Editing a nanobody against a Chytriomycetaceae BolA protein

The starting design is a nanobody (VHH) of 115 residues, and it has no reliably predicted position on its target, a BolA protein from Chytriomycetaceae. All structures and binding outcomes here are computed, and none comes from an assay.

Target sequence: MFQAARTLALRSTPLRRFSAAAAAATGLTQGEERIYKLLQSSLAPAKLNVKDVSGGCGAMYAVEVASVKFKGQSLVKQHRMVVAAIEEEIKSAHGVQIKTEVAEN

Starting nanobody: EVQLVESGGGLVQTGDSLRLSCAASGSLEGLQGMAWFRQAPGKQRELVARVLIDGRTEYADFAKVRFTISRDTAKQTVYLQMSSLRPEDTAVYYCAVVIFYIAYWGQGTQVTVSS

Predicted structure:
């Protein structure tokens, strides 16, 4: 339902990095894969899990992410960093459930 | 800090109707929509229905005919009217609100439909 307006983004730096990450994320839905890619590129996570928790319709995702970029940031700020990374792929009434963790480096 | 309290669950018989309520307290600034989800034992949580801030509604296929979502803006409450209940509707029903793209969940209310 909400996928049509999101198709323009795949041409910017497409194939070298993205295809390898997509192969590593085998078994994800298209929506899960797009969110995974955005978080991977934006937050350089040590741990990342993305799951559609709305029965596959894309209305709600659960994200677990550990990143060194969260060091020194409040929980609210960490969550806002996640939302900012994926906002272009989330539309009105789509939601995300977020769990963040500070990764060591 | 929004808080959600679901109510209206219980044990009913096949064919019965039941109305679930979810009262939201706290700030709803940035509200994008409210929804009902359900989770049966051993199954994934699934969308039942949602209502967007502009009043549009969306339903899962199993809910289109038998369930109605509605919202009372003055009371900050969302409802799920369920009719013609069946044993497969047995689940914990969760209220959710989406504020600035972040989902907040209630504790859930049990609905059990006996034959």
């Amino acid at each position: 339902m909400f996928q049509a307006a999101r198709t323009l983004a795949l041409r910017s730096t497409p194939l070298r990095r993205f295809s390898a990450a997509a192969a590593a994320a085998t078994g994800l839905t298209q929506g899960e894969e797009r969110i995974y890619k955005l978080l991977q590129s934006s937050l350089a996570p040590a741990k990342l899990n993305v799951k559609d928790v709305s029965g596959g319709c894309g209305a709600m995702y659960a994200v677990e992410v550990a990143s060194v970029k969260f060091k020194g940031q409040s929980l609210v700020k960490q969550h806002r960093m996640v939302v900012a990374a994926i906002e272009e792929e989330i539309k009105s009434a789509h939601g995300v459930q977020i769990k963040t963790e500070v990764a060591e480096n | 800090e929004v808080q959600l309290v679901e109510s209206g669950g219980g044990l009913v018989q096949t064919g019965d109707s039941l109305r679930l309520s979810c009262a939201a307290s706290g700030s709803l600034e940035g509200l994008q929509g409210m929804a009902w989800f359900r989770q049966a034992p051993g199954k994934q949580r699934e969308l039942v229905a949602r209502v967007l801030i502009d009043g549009r509604t969306e339903y899962a296929d199993f809910a289109k005919v038998r369930f109605t979502i509605s919202r009372d803006t003055a009371k900050q409450t969302v409802y799920l009217q369920m009719s013609s209940l069946r044993p497969e509707d047995t689940a914990v029903y969760y209220c959710a609100v989406v504020i600035f793209y972040i989902a907040y969940w209630g504790q859930g209310t049990q609905v059990t439909v006996s034959s």

Residues are numbered sequentially along each chain, not by an antibody scheme. Every edit is to the binder, and each variant is compared with its parent, the best design up to that point.

The first variant changes Ile102 to Tyr in CDR3. With the parent unplaced, the isoleucine has no contacts to assign. The predicted effect on binding is negative, and the edit is dropped. The variant also lacks a dependable position, so contacts cannot explain the decline.

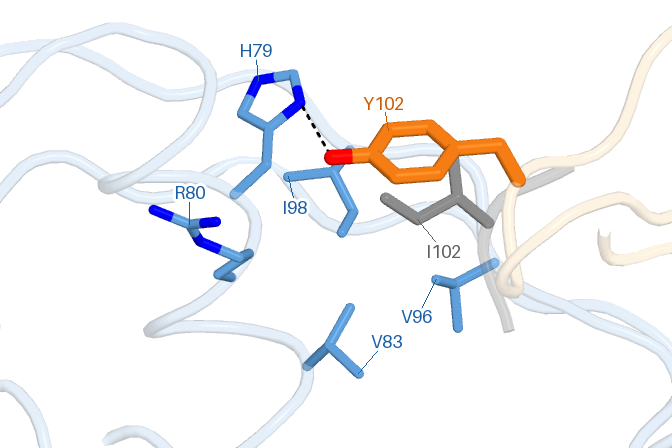
Ile102 to Tyr near target His79, Val83 and Ile98, with the old side chain gray, the new one orange and target residues blue. These views use one predicted model apiece and draw its polar contacts as dashes; only those that persist from model to model count as bonds in the text.

The next variant combines Gly33 to Trp in CDR1 with Ala103 to Ser in CDR3, neither of which has known contacts in the parent. Predicted binding is sharply up, and this becomes the parent. The nanobody now has a defined position. Trp33 lies against target Ala59, Met60, Ala93 and His94 and hydrogen-bonds to the Ala93 backbone. Ser103 touches target Met60 and pairs backbone to backbone with Val96, while its hydroxyl bonds to the backbone of Val96 and Gln97. A broad ring and a small polar group at a strand edge plausibly both help, but their shares cannot be separated.

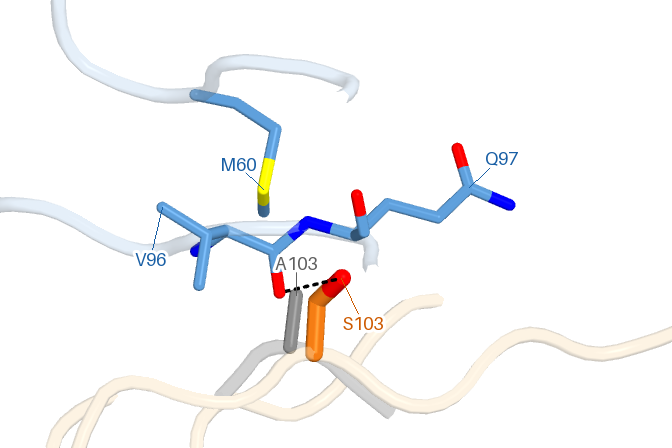
Ala103 to Ser, with target Met60, Val96 and Gln97.

Arg50 to Phe in CDR2 comes with Ser103 to Thr. The arginine hydrogen-bonds to the backbone of target Ala93, and the serine holds the strand at Val96 and Gln97. In a word, the prediction is worse, and by a wide margin. The binder can no longer be placed reliably. Phenylalanine cannot make the arginine's bond, and threonine's extra methyl may crowd the strand; either could be responsible.

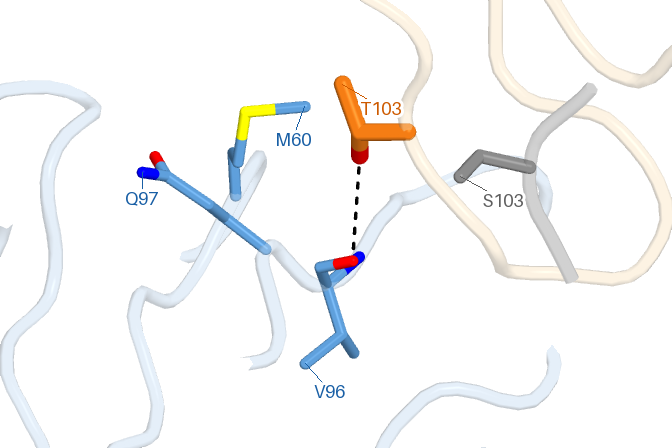
Ser103 to Thr, with target Met60, Val96 and Gln97.

Leu52 to Phe alters a CDR2 residue that has no consistent contact with the target. With this edit, binding is expected to go up, and the variant becomes the parent. Phe52 reaches target Ala93, and the hydrogen bond from binder Trp33 moves from the backbone of Ala93 to that of Ser92. The larger ring probably covers loop surface that leucine leaves open.

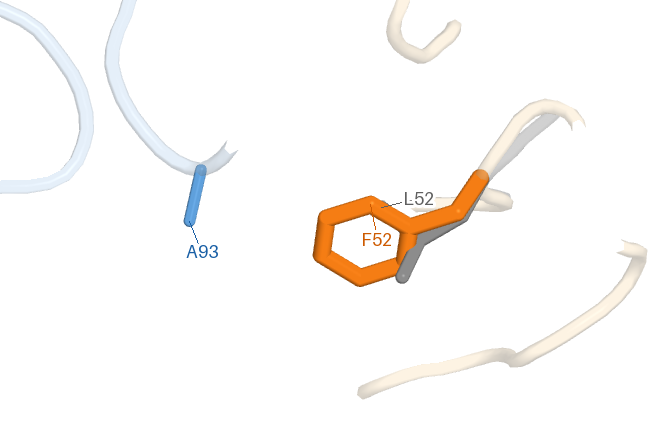
Leu52 to Phe, with target Ala93.

Ser103 to Glu replaces the hydroxyl that bonds to target Val96 and Gln97 beside Met60. This variant is predicted to bind much more weakly than the parent and has no settled position. Glutamate is longer, negatively charged and unable to donate a hydrogen bond from its side chain, all likely drawbacks so close to the target backbone.

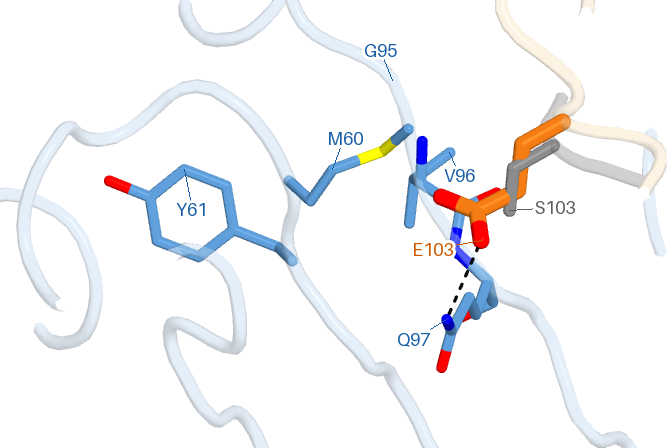
Ser103 to Glu, with target Met60, Tyr61, Gly95, Val96 and Gln97.

Gln32 to Asn shortens a CDR1 side chain that hydrogen-bonds to the backbone of target Ser92. The computed effect on binding is strongly negative. Asn32 touches Ser92 without the bond, and binder Tyr101 now touches it too. Farther away, framework Arg45 loses its contact with target Val53 and its bond to Gln97. The cost may therefore reflect a shift of the whole binder more than the missing local bond.

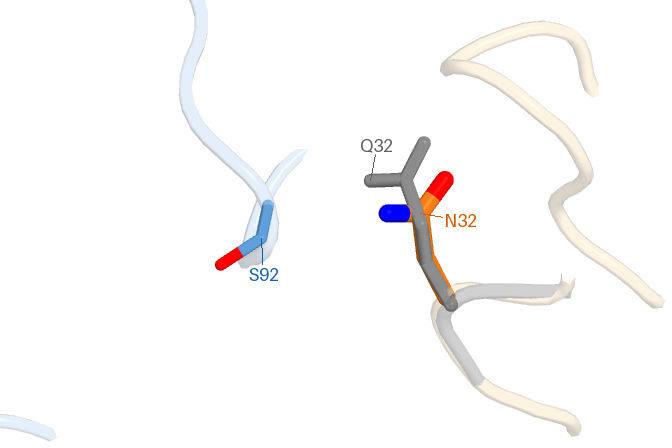
Gln32 to Asn beside target Ser92, with the old binder laid onto the new pose.

Phe52 to His is paired with Ile102 to Tyr. In the parent, Phe52 covers target Ala93, and Ile102 rests against target Val83 and Ile98. Modelled binding is far down, and the binder's placement becomes uncertain. Both edits put more polar rings against nonpolar side chains. Tyr102 also fared poorly alone in the starting design, which makes it a suspect without clearing His52.

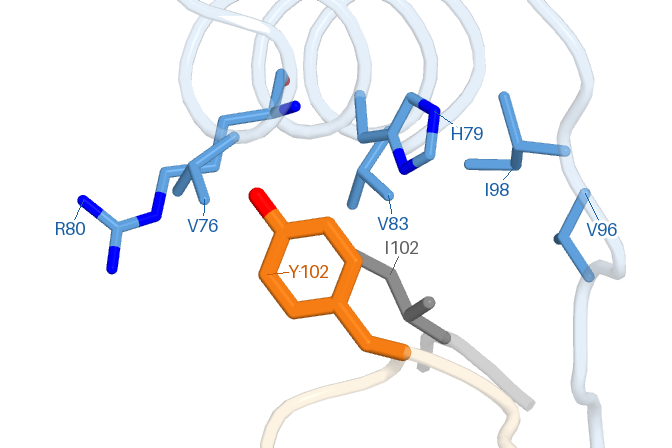
Ile102 to Tyr near target His79, Val83 and Ile98, with the variant laid onto the earlier design's pose.

Arg50 to Lys and Ile102 to Leu are conservative edits to the residues that bond to target Ala93 and touch target Val83 and Ile98, respectively. The predicted verdict is much worse. Both new residues nevertheless keep those contacts. Binder Trp33 regains its bond to the Ala93 backbone, while Arg45 leaves target Val53. These small changes do not explain so large a drop.

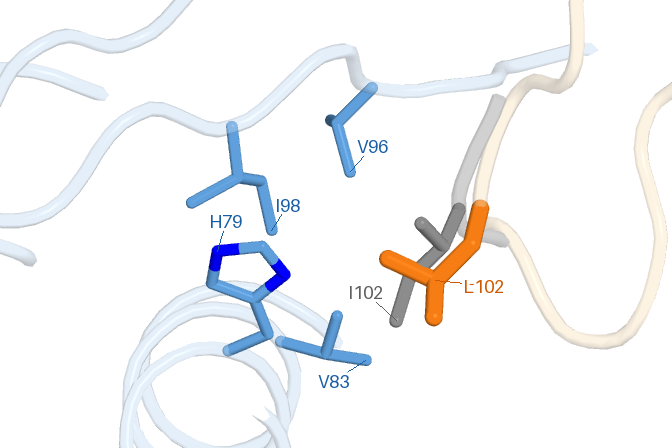
Ile102 to Leu, with target His79, Val83, Val96 and Ile98.

Val98 to Met and Ile102 to Arg both fall in CDR3. Binder Val98 sits against target Gly95, and Ile102 against target Val83 and Ile98. If both are applied, predicted binding falls steeply. No dependable arrangement of the chains remains. Methionine may be too long for the space over the glycine, and arginine brings charge to a hydrophobic patch.

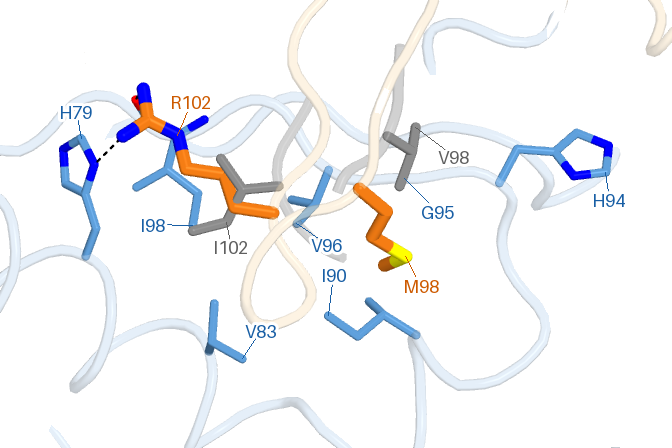
Ile102 to Arg and Val98 to Met, with target Val83, Gly95, Val96 and Ile98 among the residues drawn.

Trp33 to Tyr accompanies Tyr101 to Leu in CDR3. The tryptophan spans target Ala59, Met60, Ala93 and His94 and bonds to Ser92; Tyr101 touches target Val83, Ile90 and Lys91 and pairs with the Val96 backbone. The variant is expected to bind far more weakly than the parent. Tyr33 reaches only Ala93, and Leu101 loses Lys91 but keeps the rest. Binder Ile102 gains target His79, but Arg45 loses Val53 and Gln97, and framework Leu47 loses its backbone bond with target Ser54. The smaller side chains seem to leave the interface less well seated.

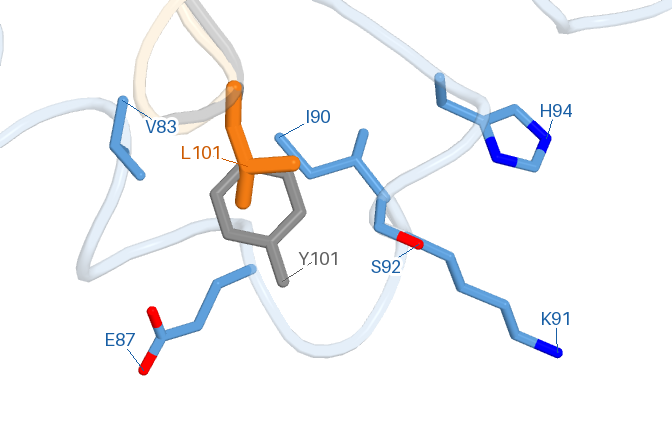
Tyr101 to Leu, with target Val83, Ile90 and Lys91 among the residues drawn.

Arg50 to His and Ile102 to Arg replace the binder's hydrogen-bond donor to target Ala93 and its hydrophobic contact with target Val83 and Ile98. Their predicted effect is heavily negative, and the binder has no clear position. Histidine may be too short to make the bond, and arginine again seems a poor match for the nonpolar patch. Neither is tested alone.

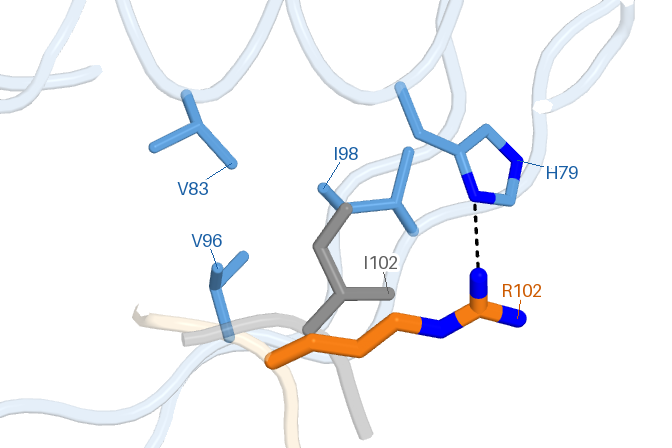
Ile102 to Arg, with target His79, Val83, Val96 and Ile98.

Ile102 to Leu and Ser103 to Met change neighbours, one facing target Val83 and Ile98, the other bonded to target Val96 and Gln97. Computed binding is well down against the parent, with no trustworthy placement. Leu102 kept its contacts in an earlier variant, so suspicion leans toward methionine, which adds bulk and removes the hydroxyl.

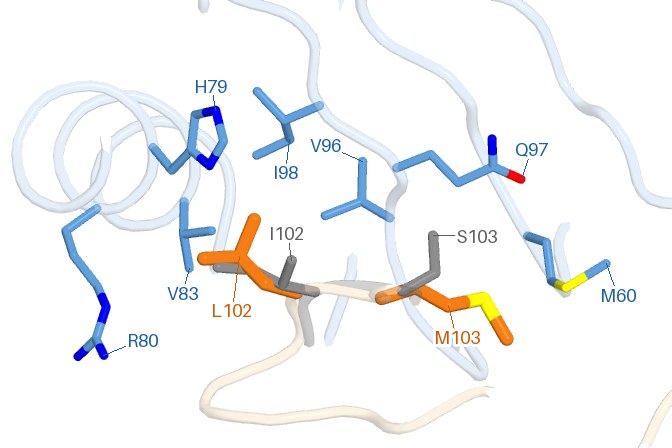
Ser103 to Met and Ile102 to Leu, with target Met60, Val83, Val96, Gln97 and Ile98 among the residues drawn.

Trp33 to Asn is combined with Ile102 to Tyr. The old residues cover target Ala59, Met60, Ala93 and His94, and target Val83 and Ile98, respectively. Summed up, the prediction is far worse. The chains find no reliable fit, perhaps because asparagine offers little of tryptophan's surface, because tyrosine is too bulky for its site, or both.

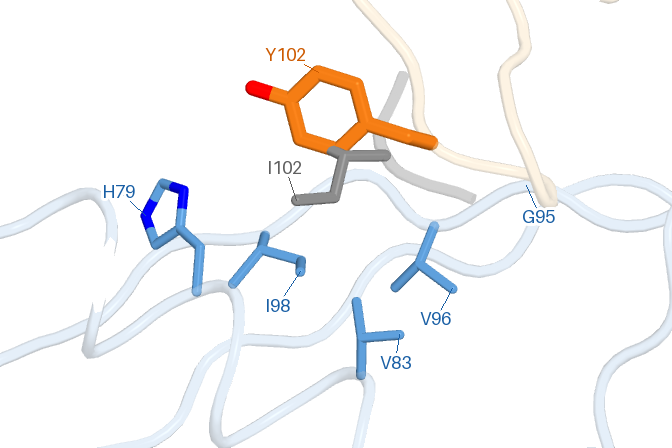
Ile102 to Tyr near target Val83, Val96 and Ile98, with the variant laid onto the earlier design's pose.

Tyr101 to Arg replaces the ring that lies along target Val83, Ile90 and Lys91, at a position whose backbone pairs with Val96. Once it is applied, predicted binding goes up, and the variant becomes the parent. Arg101 keeps all those contacts, reaches target Ser92 and hydrogen-bonds to the backbone of Ile90 and Lys91. Binder Gln32 also comes to rest against Ser92. Arginine probably suits this site because its long stem preserves the nonpolar contact while its tip donates bonds to the loop's carbonyls.

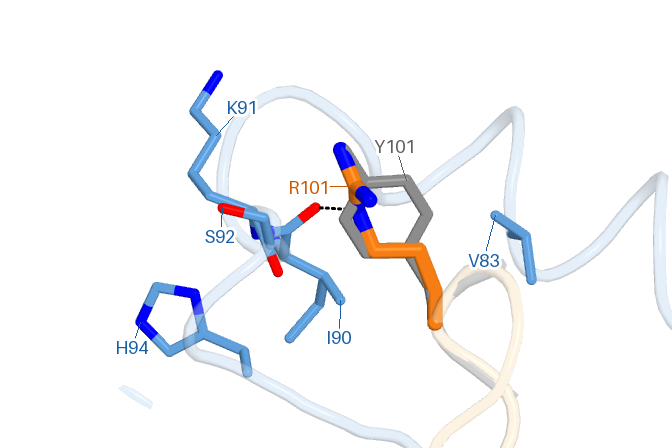
Tyr101 to Arg, with target Val83, Ile90, Lys91, Ser92 and His94.

Gln32 to Asn is tried again on this parent, where the glutamine both touches target Ser92 and bonds to its backbone. The variant should, by prediction, bind on par with the parent, which stays in place. Asn32 keeps the touch without the bond, and binder Arg101 loses its Ser92 contact and its Lys91 bond. This time Arg45 holds on. The same edit was costly with Tyr101, so Arg101 may steady the binder enough to make the glutamine's bond dispensable.

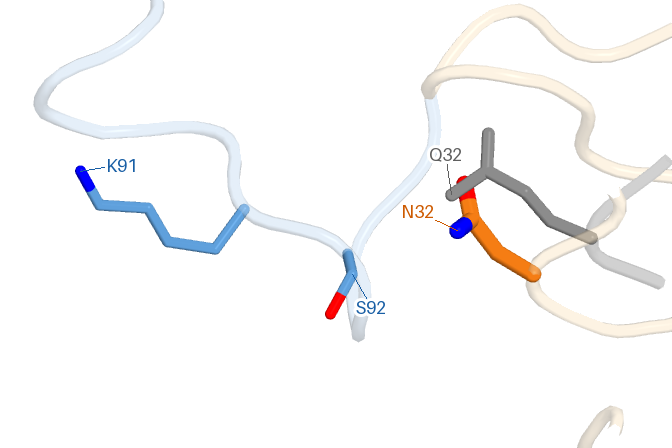
Gln32 to Asn, with target Lys91 and Ser92.

Trp33 to Tyr comes with Arg101 to Phe. In this parent Trp33 touches target Ala59, Met60 and His94, and Arg101 runs from target Val83 to the loop at Ile90, Lys91 and Ser92. The modelled effect on binding is severely negative, and the binder's position is no longer well defined. Phenylalanine cannot supply arginine's side-chain bonds, and tyrosine probably covers less than tryptophan, as it did before.

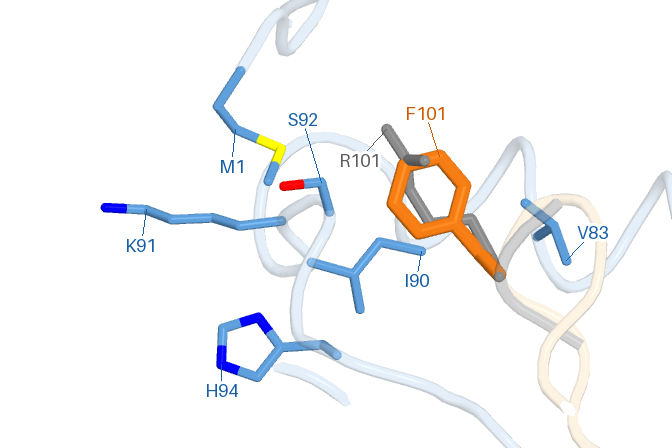
Arg101 to Phe, with target Val83, Ile90, Lys91 and Ser92 among the residues drawn.

Arg101 to His and Ser103 to Val alter the side chains that bond to the target backbone at Ile90 and Lys91 and at Val96 and Gln97, respectively. Predicted binding is sharply down. His101 still touches target Val83, Ile90 and Lys91 and bonds to the backbone of Lys91 and His94. Val103 touches target Met60, Val96 and Gln97 but has no hydroxyl to offer. Both keep their backbone pairing with Val96. In the framework, Trp105 gains a bond to target Gln97, while Gln44 loses Lys51 and Arg45 loses Val53 and Gln97. The missing hydroxyl and loosened framework are plausible causes, though the edits cannot be separated.

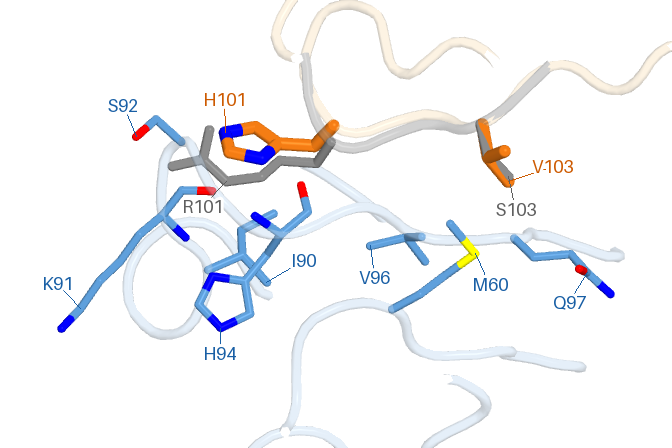
Arg101 to His and Ser103 to Val near target Met60, Ile90, Lys91, Val96 and Gln97, with the old binder laid onto the new pose.

Phe100 to Gln changes a CDR3 residue with no lasting hold on the target. In a word, the prediction is neutral, and the parent is kept. Gln100 makes no regular contact either, and binder Gln32 loses its bond to target Ser92 at no evident cost. The side chain at 100 probably lies outside the interface.

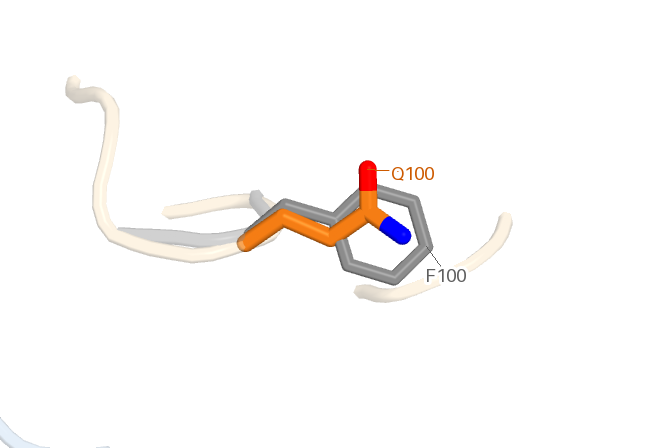
Phe100 to Gln, with no target residue close enough to be drawn.

Val98 to Trp enlarges the binder residue that sits against target Gly95. With it, binding is expected to go far down. The binder loses its defined position. Glycine lets a partner come very near the target backbone, which likely leaves no room for tryptophan, consistent with the earlier variant containing Met98.

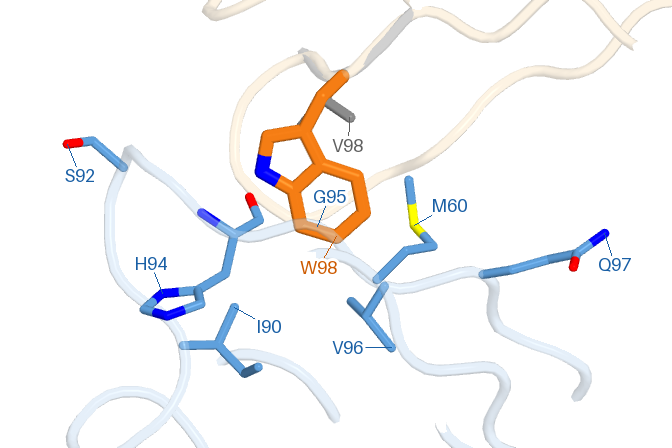
Val98 to Trp near target His94, Gly95 and Val96, with the variant laid onto the earlier design's pose.

The best design overall carries Gly33 to Trp, Leu52 to Phe, Tyr101 to Arg and Ala103 to Ser. It is predicted to bind far better than the start, and its interface is modelled with confidence.

Final nanobody: EVQLVESGGGLVQTGDSLRLSCAASGSLEGLQWMAWFRQAPGKQRELVARVFIDGRTEYADFAKVRFTISRDTAKQTVYLQMSSLRPEDTAVYYCAVVIFRISYWGQGTQVTVSS

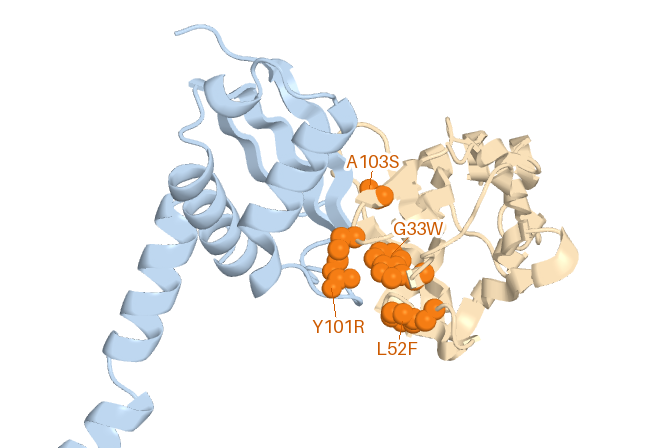
The whole final complex, with the target pale blue, the binder pale orange and the side chains that differ from the start as orange spheres.

The predictions favor a binder whose CDR3 pairs with the target strand at Val96 and offers hydrogen bonds to the nearby backbone. They favor arginine at binder position 101 for the Ile90 to Ser92 loop, hydrophobic isoleucine at 102 for target Val83 and Ile98, a small hydroxyl-bearing serine at 103, and compact valine at 98 over target Gly95. Alongside these, they favor a broad tryptophan at 33 across target Ala59, Met60 and His94, with phenylalanine at 52 and arginine at 50 meeting target Ala93. The evidence for Trp33 and Arg50, and most of that for Ile102, comes from paired edits.

The framework contributes too: binder Phe37, Gln44, Arg45, Leu47 and Trp105 between them meet target Lys51, Val53, Ser54, Met60 and Gln97. Every variant that stays in place but loses the Arg45 contact with Val53 is predicted to be much weaker. Binder position 100 tolerates glutamine, and 32 tolerates asparagine in the parent with Arg101. The predictions argue against added bulk at 98, bulk or negative charge at 103, tyrosine or arginine at 102, and smaller side chains at 33.